The target is a DUF2007 domain-containing protein from Thermosipho melanesiensis.

Target sequence: MWKKLTEVDGEINAKIIEGLLKTNNIECVLEIVSEPFPKAYFGSSTFFAIYVKENDFEIAKNLINPNPI

Starting nanobody, numbered sequentially along the chain: QVQLQQSGGGLVQAGGSLRLSCAASGRTYSNLPIGWFRQAPGKEREFVGGIFGKNGFTTYADSVRGRFTISRDDAKATVYLQMNSLKPEDTAVYYCATDRNGNVPFLGSDYLIWGQGTQVTVSS

Folding the sequences together gives this model.
Amino acid sequence: MWKKLTEVDGEINAKIIEGLLKTNNIECVLEIVSEPFPKAYFGSSTFFAIYVKENDFEIAKNLINPNPI
Amino acid sequence: QVQLQQSGGGLVQAGGSLRLSCAASGRTYSNLPIGWFRQAPGKEREFVGGIFGKNGFTTYADSVRGRFTISRDDAKATVYLQMNSLKPEDTAVYYCATDRNGNVPFLGSDYLIWGQGTQVTVSS
């Protein structure tokens, strides 16, 4: 079962997380997500949601946020 | 609490090479994510490439892929940006950055710590 790990702004951040997960043998799926309020008519950011399997969720979260507050 | 000190840079002819350094100090430094960014006059700052995680996963912007290489020396707490086959379009101030808490991703983070910047000028 897939669980949303995080949402990020832009392809660069999405690729960073995807690479980090894959290097650690964690499966992930990226999905393009529209914002509730699209950016200005003349430009918009593309948001990505990253999903991992439930069993991998806590490990994946620690990889991208090793020092939670 | 982490501080980033940059070095390297300067003037080089097109086709030449330079190596930039980003040395971390302050906190215990292990696997800290380091991103490289650059800003040319009159342009927005753009991501160049970065190195992340214990395994040293690297990624690069398309404009520099195949020409720039990022490496990390854990003993010196230093990350390097090796720039080869330089073009006049690579002229910019280069910055290294990390997240104050060691988290990823970088872009848009309010917790980024920046190095002081290093000018790179590529003449034709």

All structures and binding effects described here come from computation, not from measurement.

## Variant 1: position 53

With G53→R in the binder's CDR2, predicted affinity decreases. The glycine only grazes target L20, and the arginine variant cannot be placed reliably on the target. A long, charged side chain may be hard to accommodate beside this leucine. The starting design remains the incumbent, the best design so far.

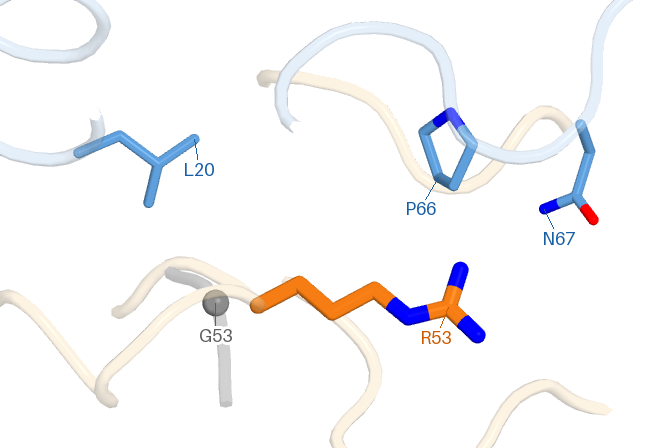
G53→R laid onto the incumbent's pose near target L20, P66 and N67, with the old side chain gray, the new one orange and target residues blue. These views use one predicted model apiece and draw its polar contacts as dashes; the text goes by what most predictions agree on, which may be fewer bonds.

## Variant 2: position 103

N103→Q, in CDR3, is predicted to diminish binding. The asparagine lies against target N65 and hydrogen-bonds to it, whereas glutamine yields no dependable binding geometry. Both carry an amide, so the extra methylene plausibly puts that group out of register with its partner. N103 stays.

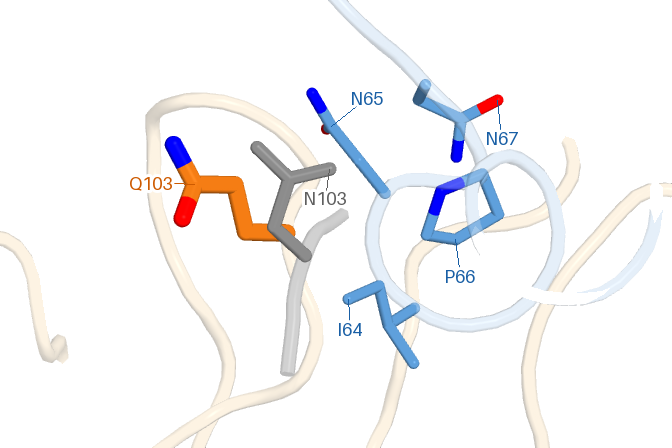
N103→Q beside target I64, N65, P66 and N67.

## Variant 3: positions 102, 106 and 107

Together, the CDR3 substitutions G102→L, F106→V and L107→R are expected to reduce affinity. In the incumbent, G102 brushes target P66 and N67, the F106 backbone hydrogen-bonds to target N13, and L107 rests against target I12 and N13. The variant's placement is uncertain. Added bulk, a lost ring and a charge beside isoleucine could each contribute, and none of the changes is kept.

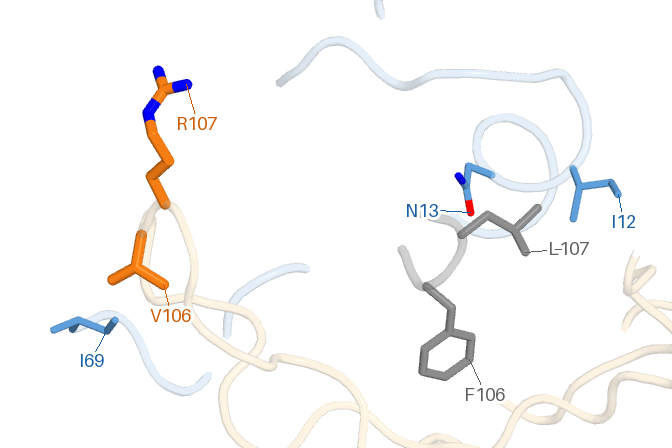
L107→R and F106→V laid onto the incumbent's pose near target I12, N13 and I69.

## Variant 4: position 52

F52→W in CDR2 is predicted to be harmful. Phenylalanine makes a nonpolar contact with I16 on a target helix, but tryptophan gives no reliable complex. The larger indole may not fit the same space, so F52 is retained.

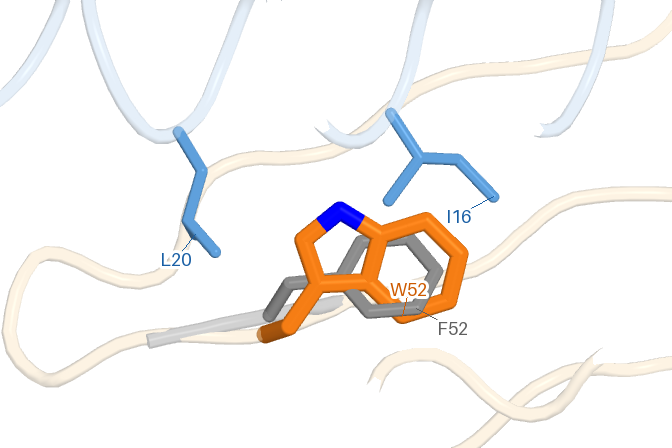
F52→W laid onto the incumbent's pose near target I16 and L20.

## Variant 5: position 103

Predicted affinity decreases with N103→G. Glycine has no side chain to reproduce the asparagine's packing and hydrogen bond with target N65, and the binder's position becomes uncertain. Since lengthening and removing the side chain both fare worse, asparagine appears to offer suitable reach as well as suitable chemistry. The incumbent stands.

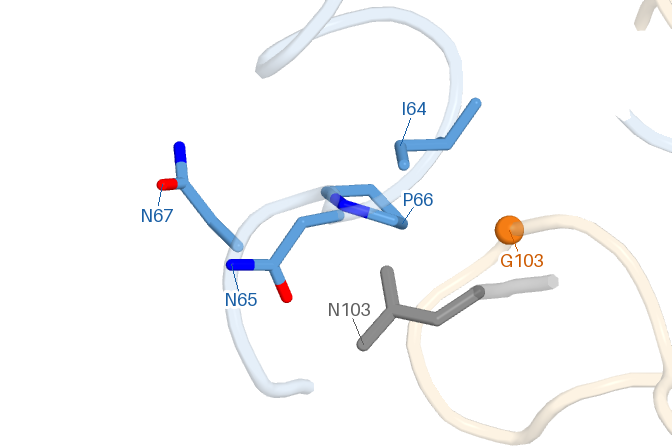
N103→G beside target I64, N65, P66 and N67.

## Variant 6: positions 59, 104 and 107

The combination of T59→L in CDR2 with V104→I and L107→T in CDR3 is predicted to boost binding greatly. T59 only skims target I16, whereas L59 lies against target K15, whose side chain has a long nonpolar stem. I104 keeps the valine's backbone-to-backbone hydrogen bond with target I64 and adds packing against target I16, I17 and I64. T107 preserves the leucine's contact with target I12 and its backbone hydrogen-bonds to target N13, as does its side chain.

Elsewhere, binder N101 settles against target N67 and binder P105 leaves target I17. Fuller nonpolar packing and a well-matched hydroxyl plausibly explain the gain, though this variant cannot divide the credit. It becomes the incumbent, carrying all three substitutions forward.

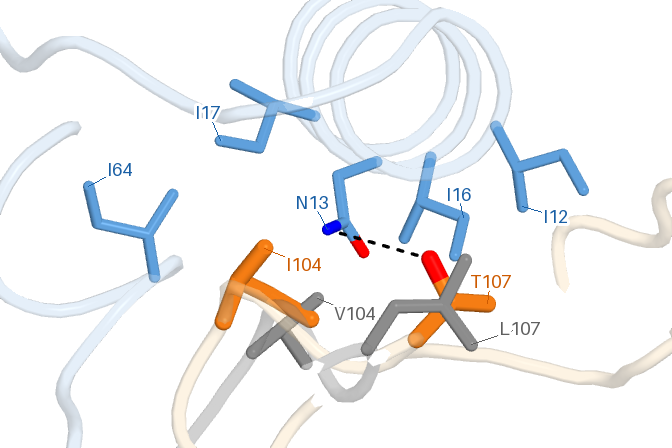
V104→I and L107→T with target I12, N13, I16, I17 and I64.

## Variant 7: positions 29, 53 and 57

Y29→R in CDR1, with G53→N and F57→Y in CDR2, is expected to reduce affinity. R29 loses the tyrosine's marginal contact with target N67, while N53 reaches target L20. F57 lies over target G19 and T23, whereas Y57 covers target I16, G19 and L20 and hydrogen-bonds to the target's K15 backbone.

Binder L59, I104 and F106 also gain packing, but binder N55 loses its hydrogen bond to the target's T23 backbone, N101 its packing with target N67, and I104 its contact with target I17. New contacts need not mean a net gain, and the incumbent is unchanged.

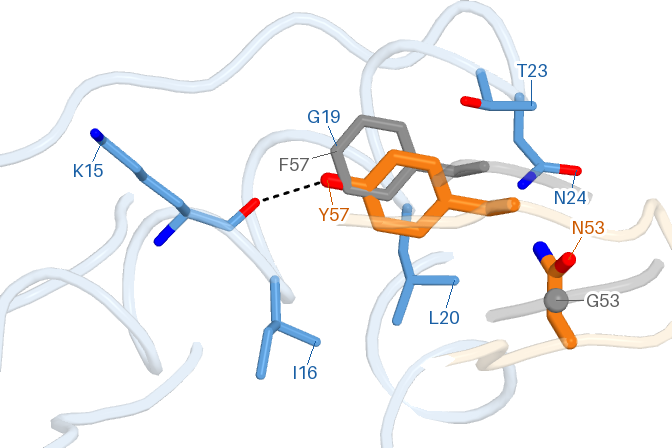
F57→Y and G53→N with target K15, I16, G19, L20, T23 and N24.

## Variant 8: position 57

On its own, F57→H is predicted to be very harmful. The phenyl ring covers target G19 and T23, and histidine leaves the complex poorly defined. Glycine in a helix exposes a flat patch that a ring can lie across, and the smaller, more polar imidazole probably suits it less well. F57 stays.

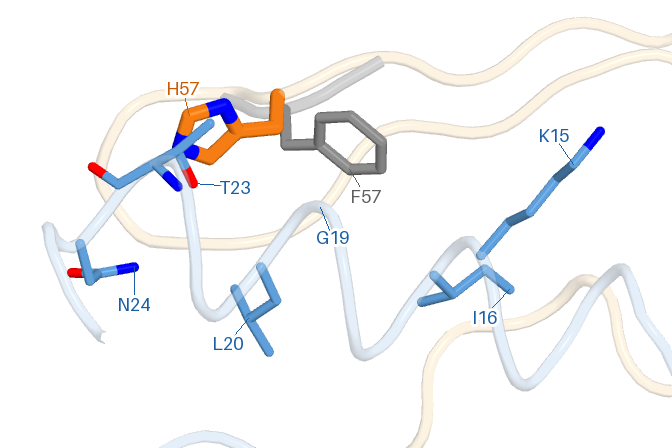
F57→H laid onto the incumbent's pose near target K15, I16, G19, L20 and T23.

## Variant 9: positions 59, 103 and 104

When L59→R, N103→D and I104→Y are combined, predicted affinity decreases sharply. The incumbent residues engage target K15, target N65, and target I16, I17 and I64, respectively, while the variant has no credible placement. Arginine could repel the lysine, aspartate lacks asparagine's side-chain hydrogen-bond donor, and tyrosine could crowd the isoleucines. These possibilities cannot be separated, and the set is dropped.

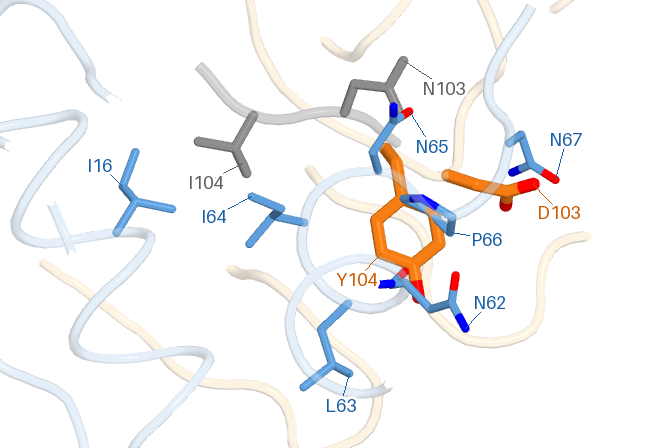
I104→Y and N103→D laid onto the incumbent's pose near target I16, I64, N65 and N67.

## Variant 10: positions 52, 101 and 106

F52→I, N101→V and F106→Y together are predicted to diminish binding substantially. The binder adopts a different pose, with residue 52 moving from target I16 to target N13 and I69. V101 makes no lasting contact where asparagine had packing and a backbone hydrogen bond with target N67. Y106 merely grazes target K39, without the earlier backbone bond to target N13. These contacts reflect the relocation and say little about individual substitutions. The incumbent holds.

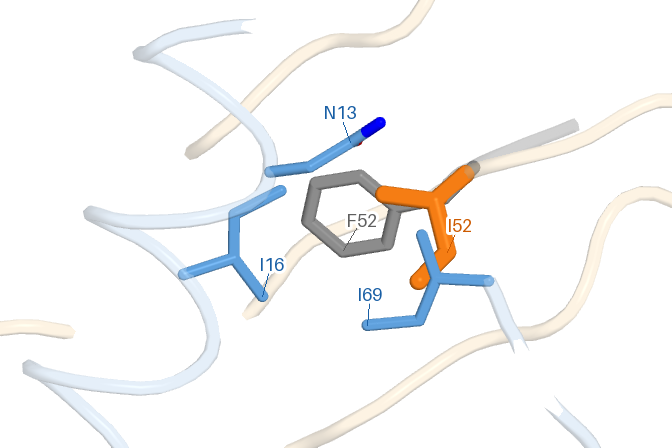
F52→I with the old binder laid onto the new pose, near target N13, I16 and I69.

## Variant 11: position 57

F57→W is expected to reduce affinity considerably. In place of the phenylalanine's contact with target G19 and T23, there is no trustworthy binding arrangement. Tryptophan is aromatic and largely nonpolar, so those properties alone seem insufficient here, and ring size probably matters too. F57 is kept.

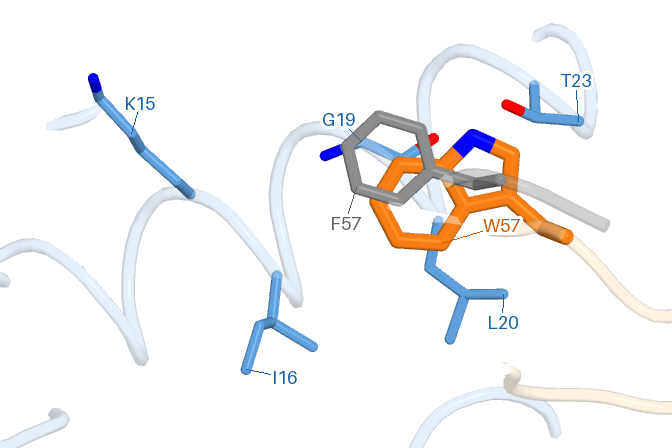
F57→W beside target K15, I16, G19, L20 and T23.

## Variant 12: position 101

With N101→D in CDR3, predicted affinity increases. Aspartate keeps the backbone hydrogen bond to target N67 but loses the asparagine's packing there. Binder N103 shifts its packing from target N65 to N67, F52 gains target L20, and L59 gains target I16, while I104 withdraws from target I16 and I17.

No new bond from the carboxylate explains the improvement, which may instead come from a resettling of the interface. This variant becomes the incumbent.

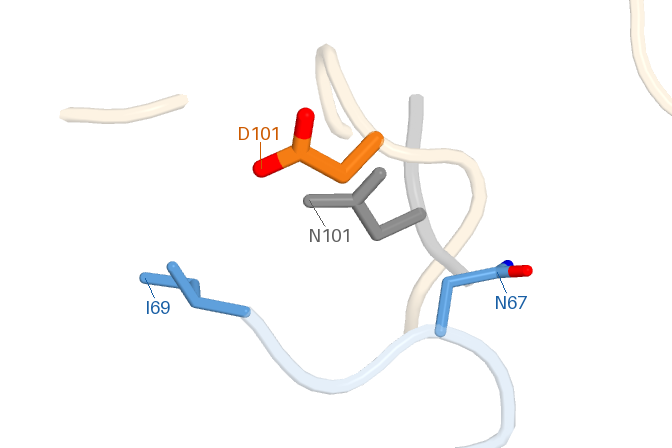
N101→D beside target N67 and I69.

## Variant 13: position 106

F106→M is predicted to diminish binding severely. In the current incumbent, the phenylalanine nestles against V8 on a target strand and N13 and I17 on a target helix. With methionine, the binder cannot be positioned with any certainty. A flexible, narrow side chain probably fills this site less well than a broad ring, and F106 remains.

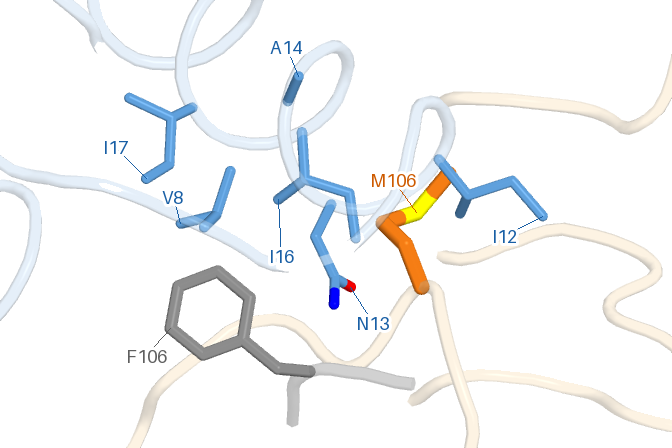
F106→M laid onto the incumbent's pose near target V8, N13 and I17.

## Variant 14: positions 57, 106 and 107

The set F57→Y, F106→V and T107→F is predicted to be strongly harmful. Y57 retains contact with target I16, G19 and T23 and adds a hydrogen bond to the target's K15 backbone. V106, however, loses target V8 and I17 and only brushes N13. F107 keeps the backbone bond to target N13, lacks the threonine's side-chain bond, and trades target I12 for I16.

Binder N103 regains packing with target N65 and I104 its backbone bond with target I64, while F52 loses target L20. The vacated site at 106 is a plausible cause, though it is not isolated here. The incumbent is retained.

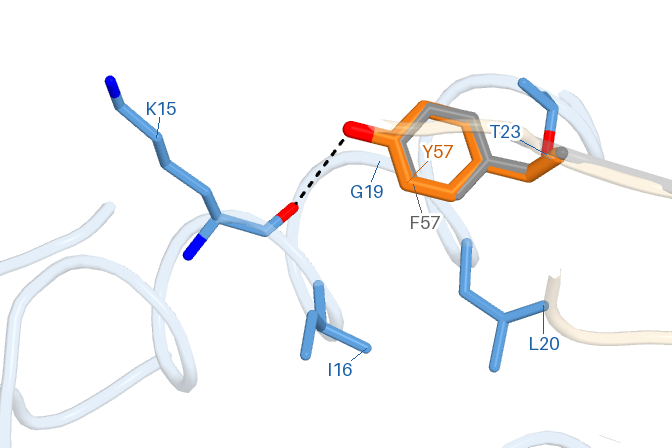
F57→Y beside target K15, I16, G19, L20 and T23.

## Variant 15: position 102

Predicted affinity decreases steeply with G102→A. The glycine backbone hydrogen-bonds to target N67, whereas alanine just skims target P66. Binder D101 and N103 also lose their hold on target N67, although I104 and F106 gain backbone bonds to target I64 and N13, respectively. Even a methyl group seems to disturb this stretch of CDR3, through crowding or restricted backbone angles. G102 stays.

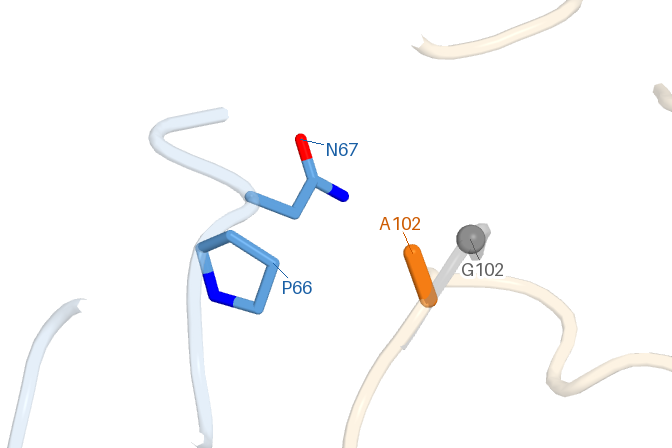
G102→A beside target P66 and N67.

## Variant 16: position 57

F57→D is expected to reduce affinity drastically. Phenylalanine spans target I16, G19 and T23, and aspartate produces no convincing complex. A short carboxylate would cover little of this mostly nonpolar surface and be costly to bury. The substitution is discarded.

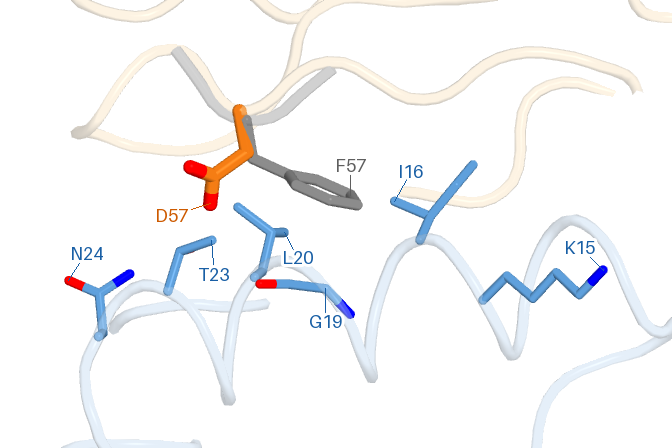
F57→D laid onto the incumbent's pose near target I16, G19, L20 and T23.

## Variant 17: position 57

F57→L is predicted to be highly harmful. Leucine preserves nonpolar character, yet the ring's contacts with target I16, G19 and T23 give way to an unresolved placement. Taken with histidine, tryptophan and aspartate, this suggests that the site needs a flat, nonpolar group of about phenylalanine's size. F57 remains.

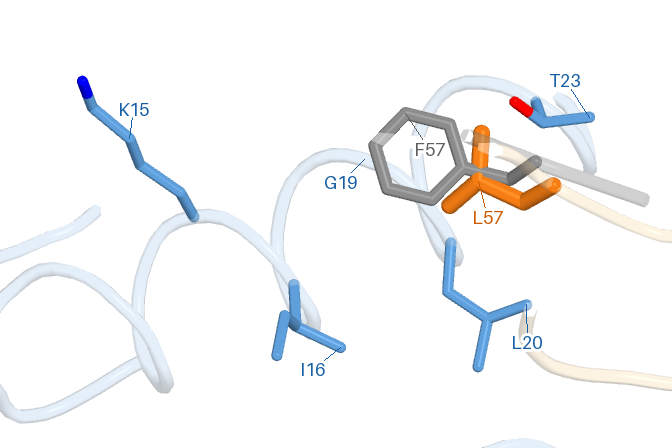
F57→L beside target K15, I16, G19, L20 and T23.

## Variant 18: positions 104, 105 and 109

In CDR3, I104→V, P105→V and S109→E are together predicted to diminish binding markedly. V104 keeps the isoleucine's contacts with target L20 and I64, adding target I16 and a backbone bond to I64. V105 reaches target N13 and I17, where the proline has no persistent contact. Neither serine nor glutamate at 109 engages the target consistently.

Binder Y29, N103 and F106 gain contacts, but F52 loses target L20, and D101 and N103 lose hydrogen bonds to target N67. Removing proline may loosen the loop, though the contacts do not single out a cause. The set is not adopted.

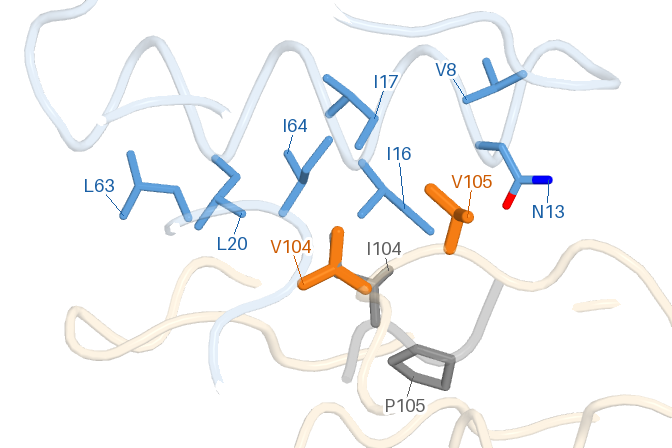
I104→V and P105→V with target V8, N13, I16, I17, L20 and I64.

## Variant 19: position 104

I104→V alone is expected to reduce affinity. Isoleucine lies against target L20 and I64, while valine gives up that packing for contact with target I16 and a backbone bond to I64. The extra carbon of isoleucine probably fills this nonpolar site better. This reversal supports a contribution from V104→I, at least in the present background, and I104 stays.

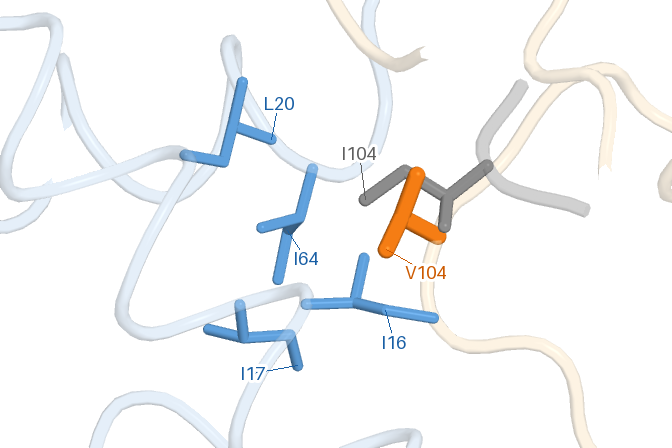
I104→V with target I16, I17, L20 and I64.

## What the predictions favor

The best design overall is variant 12, carrying T59→L, N101→D, V104→I and L107→T. Its predicted affinity is far higher than that of the starting nanobody, and its modelled interface is of moderate confidence.

Final sequence: QVQLQQSGGGLVQAGGSLRLSCAASGRTYSNLPIGWFRQAPGKEREFVGGIFGKNGFTLYADSVRGRFTISRDDAKATVYLQMNSLKPEDTAVYYCATDRDGNIPFTGSDYLIWGQGTQVTVSS

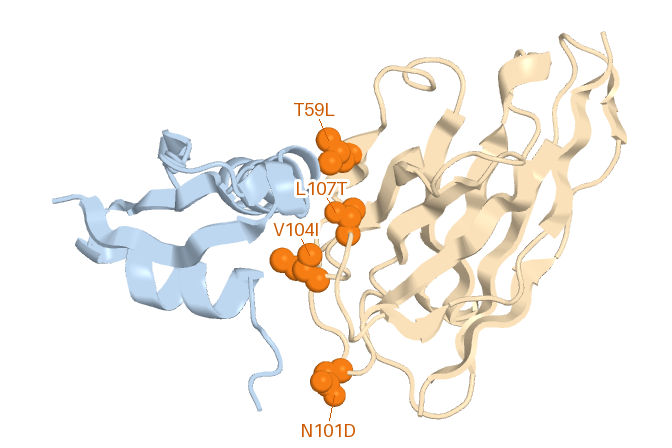
The final complex, with the target pale blue, the binder pale orange and side chains that differ from the start as orange spheres.

The predictions favor closely fitted nonpolar side chains along the target's helical face. Binder F57 covers target I16, G19 and T23, F52 meets I16 and L20, and F106 lies against V8, N13 and I17. Binder I104 bridges target L20 and I64, while L59 contacts K15 and I16 and framework F47 contacts I12.

Around this core, small residues supply hydrogen bonds. Binder T107 pairs with target N13, although, like L59, its benefit is seen only in combination. Binder D101, G102 and N103 hold the target's loop at N65 and N67, through backbone bonds and the asparagine's amide.

The predictions disfavor replacing F57 or F106, even with other nonpolar residues, as well as enlarging F52, placing arginine at 53, adding a side chain at 102, lengthening or removing the one at 103, and shortening I104. Additional contacts elsewhere do not appear to make up for loosening the hold on target N67 or losing close nonpolar fit.